How do you grip a greasy patch that has charges around its rim? This site on bacterial shikimate kinase offers leucine, isoleucine and valine side chains from strands and a neighbouring helix, bordered by lysine, arginine, aspartate and exposed backbone. A binder has to cover the hydrocarbon without burying polar groups that lack partners.

The target sequence is: MKIILIIGFMGCGKTTYGKKIAERLSCNFVDLDNKIQEYSEMSISSIFEKFGENYFRTIEHKTFIKVLSDIKETTVIAAGGGIITNVANLKHIQNCLTVFLDIPWKYFEDRLPNLRETRPLIKSKTSKEIYELWLARKNYYNKYADLTIKITQNNNYEK

The starting minibinder, 76 residues long, is: MSLEEEFLRDLVRFADGEIDEEEFHRRWDWEKVREILKNIDVPNFEILYDFFVEELISPSEFLRSSGGLARRLLRR

All structures and outcomes here are model predictions, and none has been checked by experiment. The binder meets the target through helix 4, helix 5 and the loop between them. Each design mutates the running best and is compared with it.

The first design makes S65A in helix 5, where the serine hydrogen bonds to the backbone of target D146. The modelled interface improves, and S65A is carried forward. Alanine only grazes target D146 and L147, so perhaps the hydrogen bond does not repay the cost of taking a hydroxyl out of water.

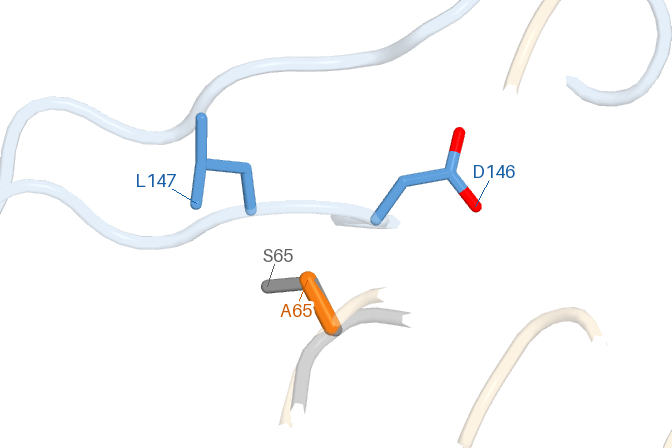
S65A beside target D146 and L147, with the old side chain in gray, the new one in orange and target residues in blue. Each close-up shows one of several predicted models, with close polar atoms joined by dashes; the text goes by what most predictions agree on, which may be fewer bonds.

I57L/R72N changes a loop isoleucine resting on target L147 and a helix 5 arginine that forms a salt bridge with target D146. The modelled interface deteriorates. Leucine still reaches L147, but asparagine finds no steady partner, and binder L48 and F51 lose target L147 and V99, respectively. Either the missing charge pair or the disturbed packing could be responsible.

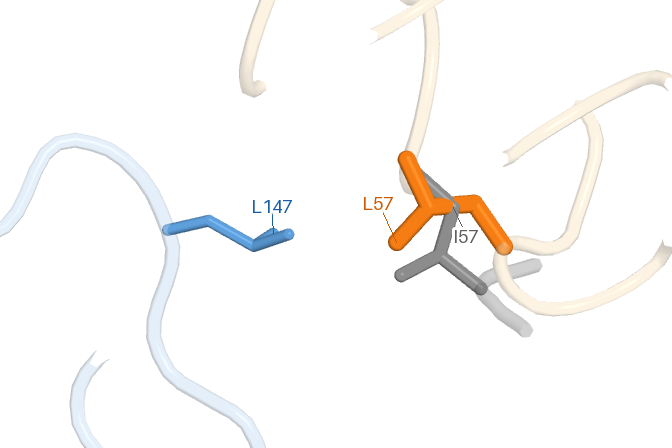
I57L next to target L147.

In helix 4, N44V replaces an asparagine lying against target L97. Here the modelled interface deteriorates sharply. The binder adopts a different pose, with valine just brushing target L97 and L147. In the starting design this asparagine hydrogen bonds to target backbone, so its amide may help position the helix.

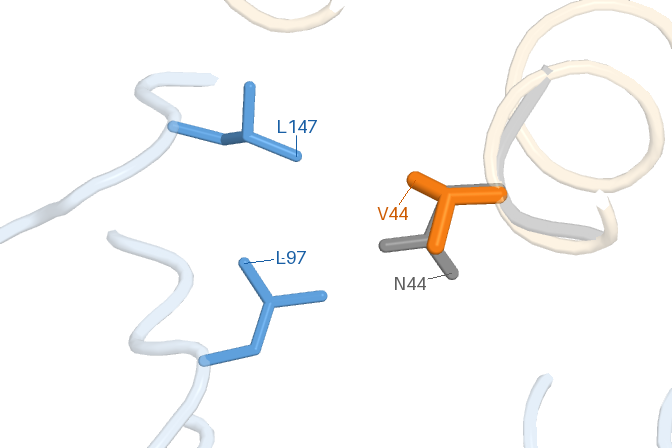
N44V with target L97 and L147, the old binder overlaid on the new pose.

D50E/E54D swaps two acids on helix 4. Binder D50 pairs with target K2, while E54 makes a backbone hydrogen bond to target R24 and leans on target L25. The result is a large deterioration of the modelled interface. E50 leaves K2 for L25, D54 contacts only R24, and binder L48 loses target L97. Charge is conserved, which suggests that side-chain length matters.

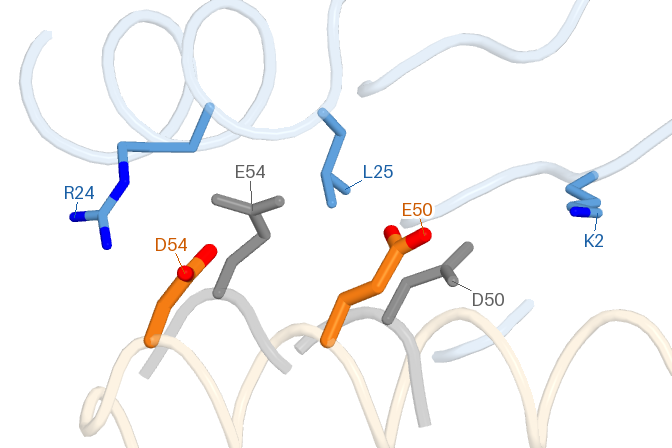
D50E/E54D among target K2, R24 and L25.

D50N/A65R neutralizes the partner of target K2 and enlarges the alanine near target D146 and L147. The modelled interface deteriorates severely, and the binder cannot be placed with confidence. Lost charge and crowding are both plausible causes.

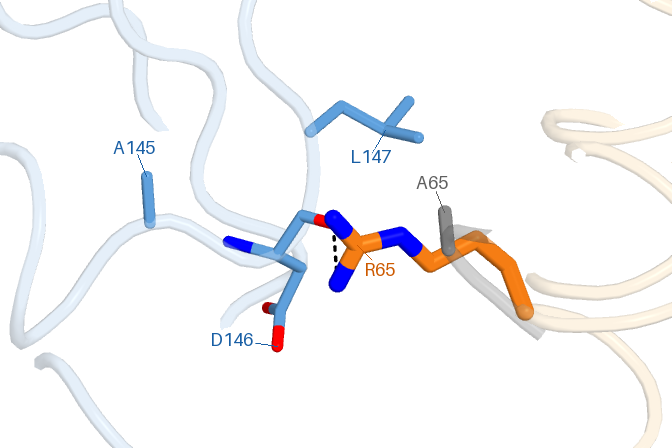
A65R near target A145, D146 and L147.

I47W alters a helix 4 isoleucine nestled among target K2, I4 and L97. With this mutation the modelled interface deteriorates greatly. No reliable pose emerges, probably because the indole ring is too big for the space.

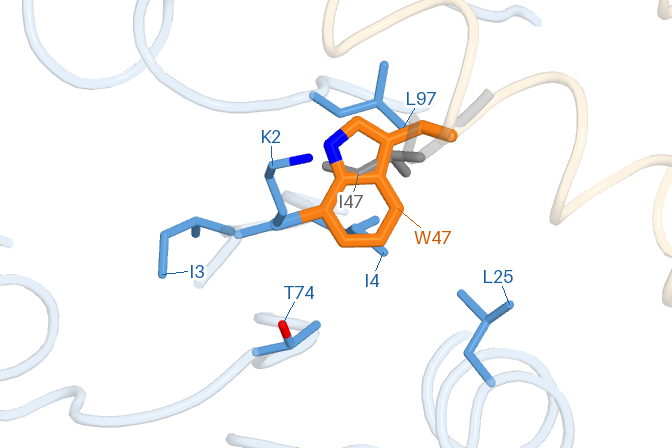
I47W with target K2, I3, I4, L25, T74 and L97.

E55R/E61S replaces two glutamates, one in the loop that skims target R24 and one in helix 5 with no steady contact. The modelled interface improves, and both mutations join the running best. The new residues touch no more than the old, and binder L48 loses target L147, so contacts do not explain the gain. Less negative charge on this acidic binder may help.

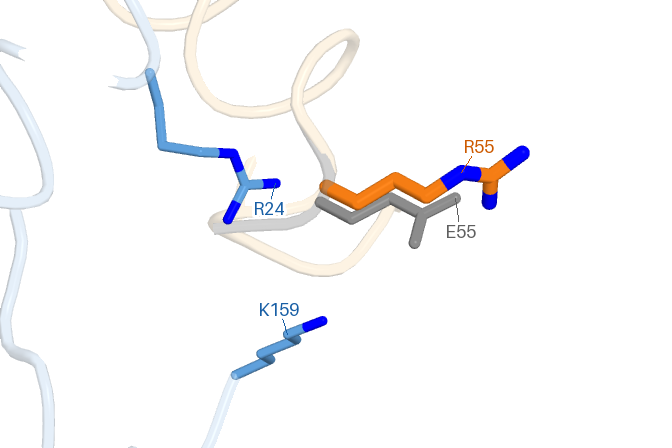
E55R near target R24 and K159.

E54G/L69K removes the side chain that rests on target L25 and changes a helix 5 leucine at the edge of target D146. A steep deterioration of the modelled interface follows. Lysine hydrogen bonds to the backbone of target Q94 and C96 and pairs with D146, but binder R72 loses its own bridge there. Glycine keeps the backbone bond to target R24, yet gives up L25 and may loosen the helix.

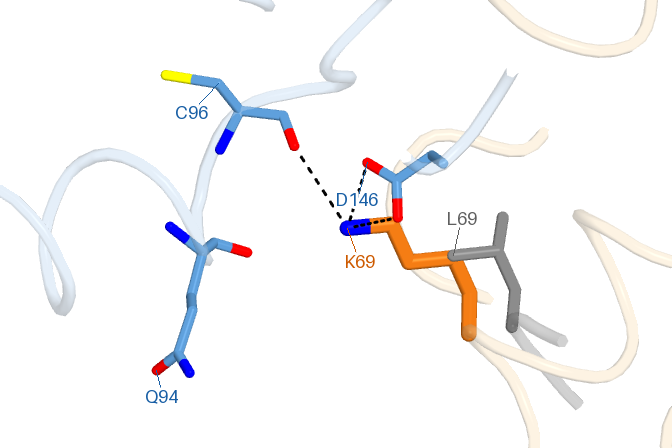
L69K with target Q94, C96 and D146.

L48I/E54L changes the helix 4 leucine on target L97 along with the glutamate beside target R24 and L25. The modelled interface deteriorates badly, leaving no trustworthy pose. Isoleucine's branching near the backbone may fit poorly, or leucine may not suit the polar rim.

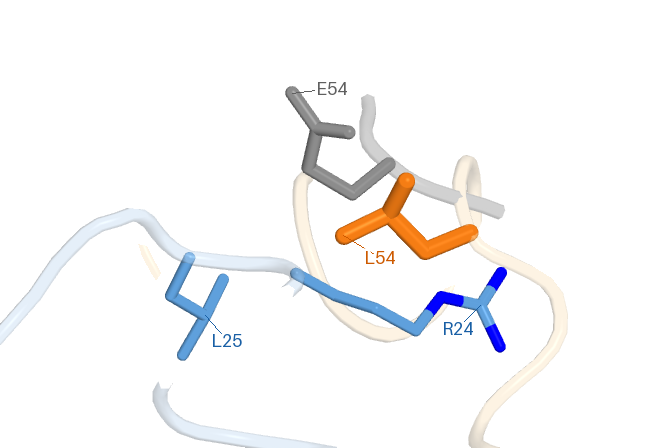
E54L beside target R24 and L25.

L69I reshapes the leucine that lightly touches target D146. The modelled interface is essentially unchanged, and the running best keeps leucine. Isoleucine makes no steady contact, but there was apparently little to lose.

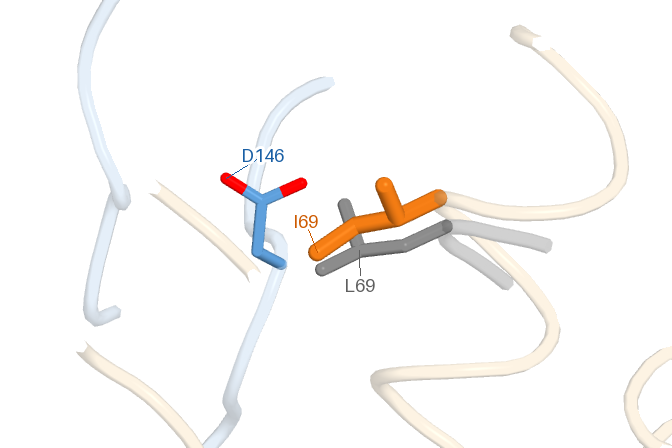
L69I near target D146.

E54S changes only the glutamate that contacts target R24 and L25. The modelled interface deteriorates. Serine keeps the backbone hydrogen bond but lies against R24 instead of L25, while binder L56 picks up target I21. Glutamate seems to offer a useful combination of a stem that reaches L25 and a charged tip.

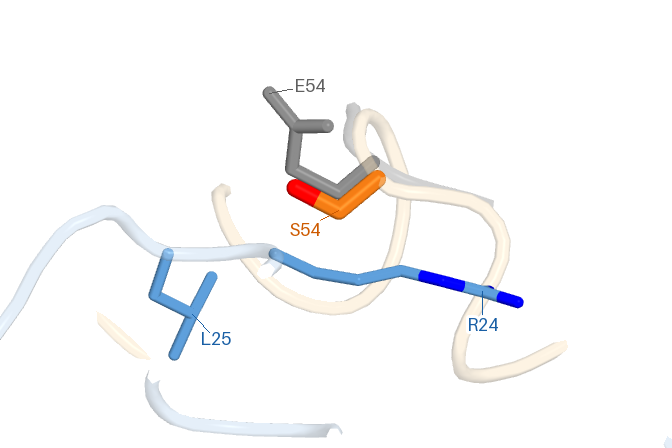
E54S with target R24 and L25.

I47M/F51V alters the isoleucine on target K2, I4 and L97, and a helix 4 phenylalanine spanning target I4, I21, L25, V99 and L147. The modelled interface deteriorates markedly, and the pose shifts. M47 moves to target L25 and V51 to target I21, R24 and L25. Binder L48 and F52 gain contacts, but N44 loses target L97 and E46 loses target K2. The pair seemingly fails to hold helix 4 in place over the strands.

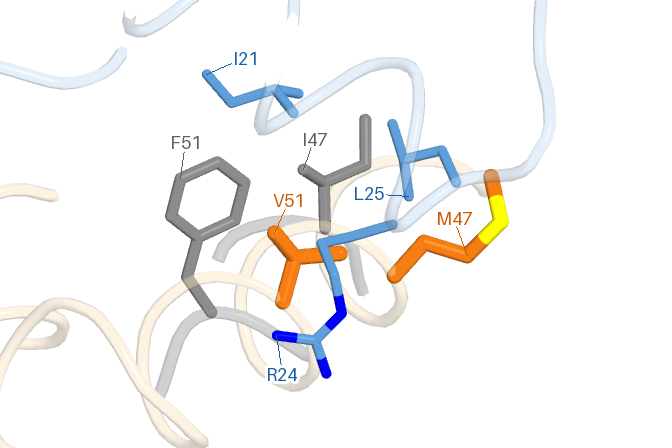
I47M/F51V with target I21, R24 and L25, the old binder overlaid on the new pose.

E46W/R55K replaces a helix 4 glutamate paired with target K2 and the loop arginine that grazes target R24. This time the modelled interface deteriorates by a wide margin. Neither new residue holds a steady contact, although binder L48 regains target L147. Trading a salt bridge for an unpartnered aromatic ring may be costly, but the lysine could contribute too.

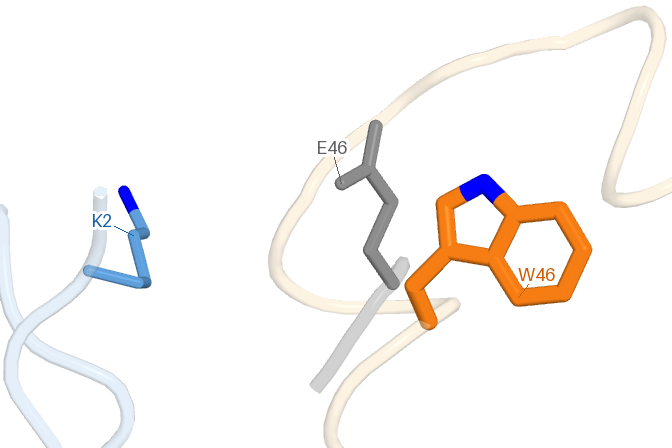
E46W near target K2.

P43R/A65Y changes a helix 4 proline just touching target M1 and K2, plus the alanine by target D146 and L147. The modelled interface deteriorates drastically, and the binder's placement becomes uncertain. As with arginine, bulk at position 65 is a suspect, though losing proline may also matter.

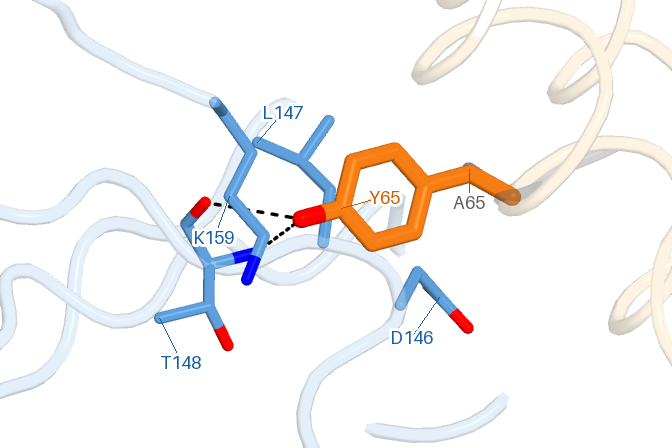
A65Y with target D146, L147, T148 and K159.

L48H/D50E revisits the leucine on target L97 and the aspartate paired with target K2. The modelled interface deteriorates strongly. In a shifted pose, histidine still meets L97, but E50 has no steady partner. Binder N44 and I47 lose L97, and I47 also loses K2. New backbone hydrogen bonds from helix 5 apparently cannot make up for unseating helix 4.

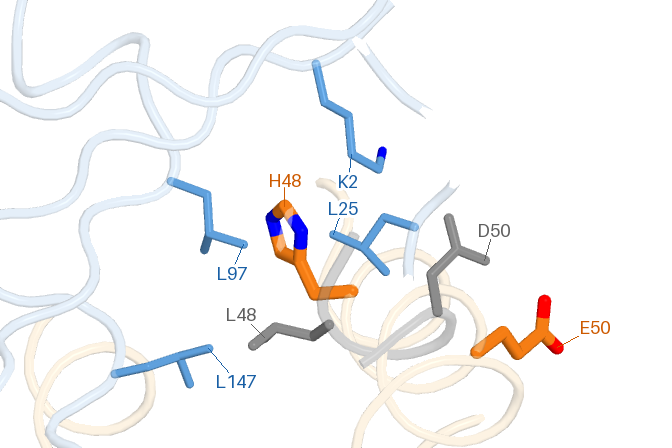
L48H/D50E among target K2, L25, L97 and L147.

S61E/A65S restores two starting residues, replacing a serine with no steady contact and the alanine beside target D146 and L147. The modelled interface deteriorates. S65 regains its hydrogen bond to the D146 backbone, while E61 stays unengaged. This fits the earlier preference for alanine, though the added charge may share the blame.

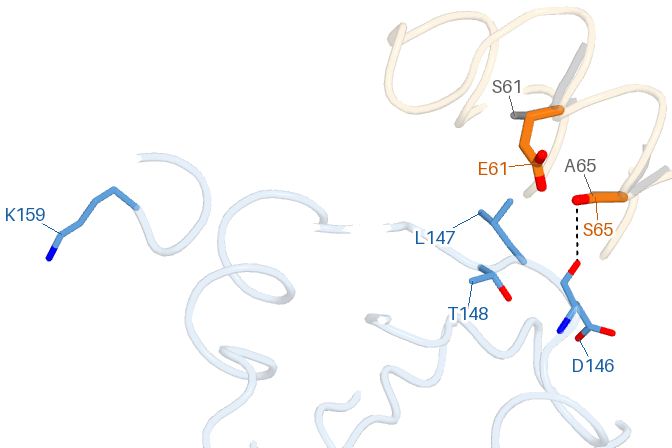
S61E/A65S with target D146, L147, T148 and K159.

I47A/F51M changes the isoleucine on target K2, I4 and L97 and the phenylalanine spread across the hydrophobic patch. The modelled interface improves, making this the running best. Alanine keeps the same neighbours, and methionine concentrates on target I4 and L147. Binder P43 now rests on target M1 and K2, N44 moves its packing from target L97 to C96, and E46 releases K2. A small residue paired with a flexible one may let the helix settle more comfortably.

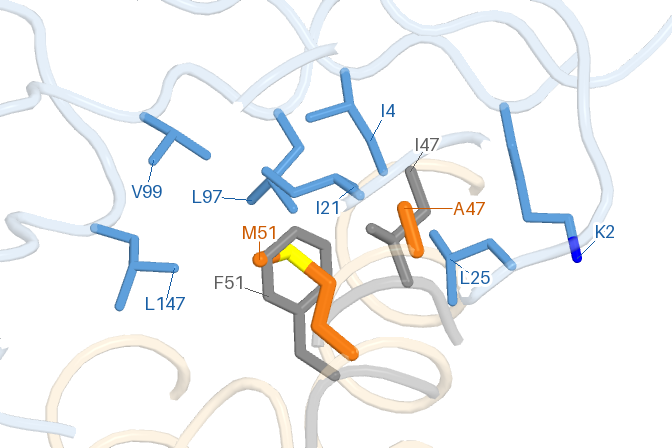
I47A/F51M with target K2, I4, I21, L25, L97, V99 and L147.

H25Q/L56F changes a histidine in binder helix 2, which has no steady target contact, and a loop leucine on target I21, R24 and L25. The modelled interface holds about level, so neither mutation is kept. Glutamine stays unengaged, while phenylalanine reaches target Y17, K20, I21 and R24. Binder N44 and D50 also gain contacts, yet the additions bring no clear benefit.

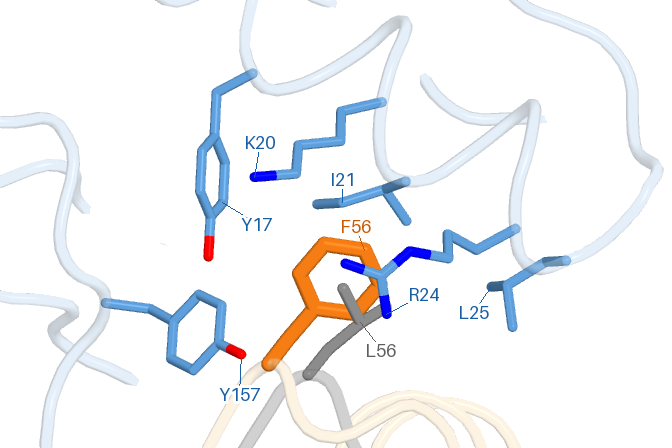
L56F among target Y17, K20, I21, R24, L25 and Y157.

The best design overall carries I47A/F51M/E55R/E61S/S65A. Its modelled interface is confidently predicted and greatly improved over the start.

Its sequence is: MSLEEEFLRDLVRFADGEIDEEEFHRRWDWEKVREILKNIDVPNFEALYDMFVERLISPSSFLRASGGLARRLLRR

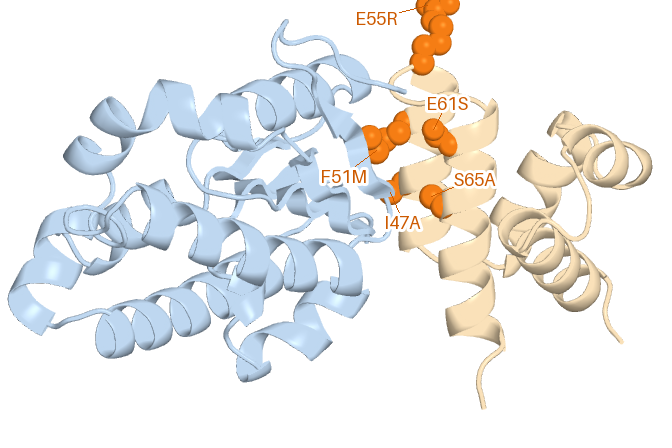
The whole final complex, with the target in pale blue, the binder in pale orange and side chains that differ from the start as orange spheres.

What does this target want? The predictions favor a compact hydrophobic face, with binder A47, L48 and M51 over target I4, L97 and L147. Binder L56 covers target I21, R24 and L25, and I57 adds to the packing on L147. Alanine and methionine at 47 and 51 are supported only as a pair, whereas alanine at 65 beats serial comparison with serine on its own.

Around that face, the predictions favor polar residues with a particular reach: binder N44 at the backbone of target C96, D50 at target K2, E54 along target R24 and L25, and R72 at target D146. Single mutations support N44 and E54, while the case for D50 and R72 rests on paired changes. Replacing the acids at binder 55 and 61 together is also favored, and in the final model R55, S58 and S61 all hydrogen bond with target K159.

The predictions argue against tryptophan at binder position 47, valine at 44, shortening E54 and, less certainly, bulk at 65 or replacing D50. Above all, avoid gaining contacts at the rim at the price of unseating helix 4.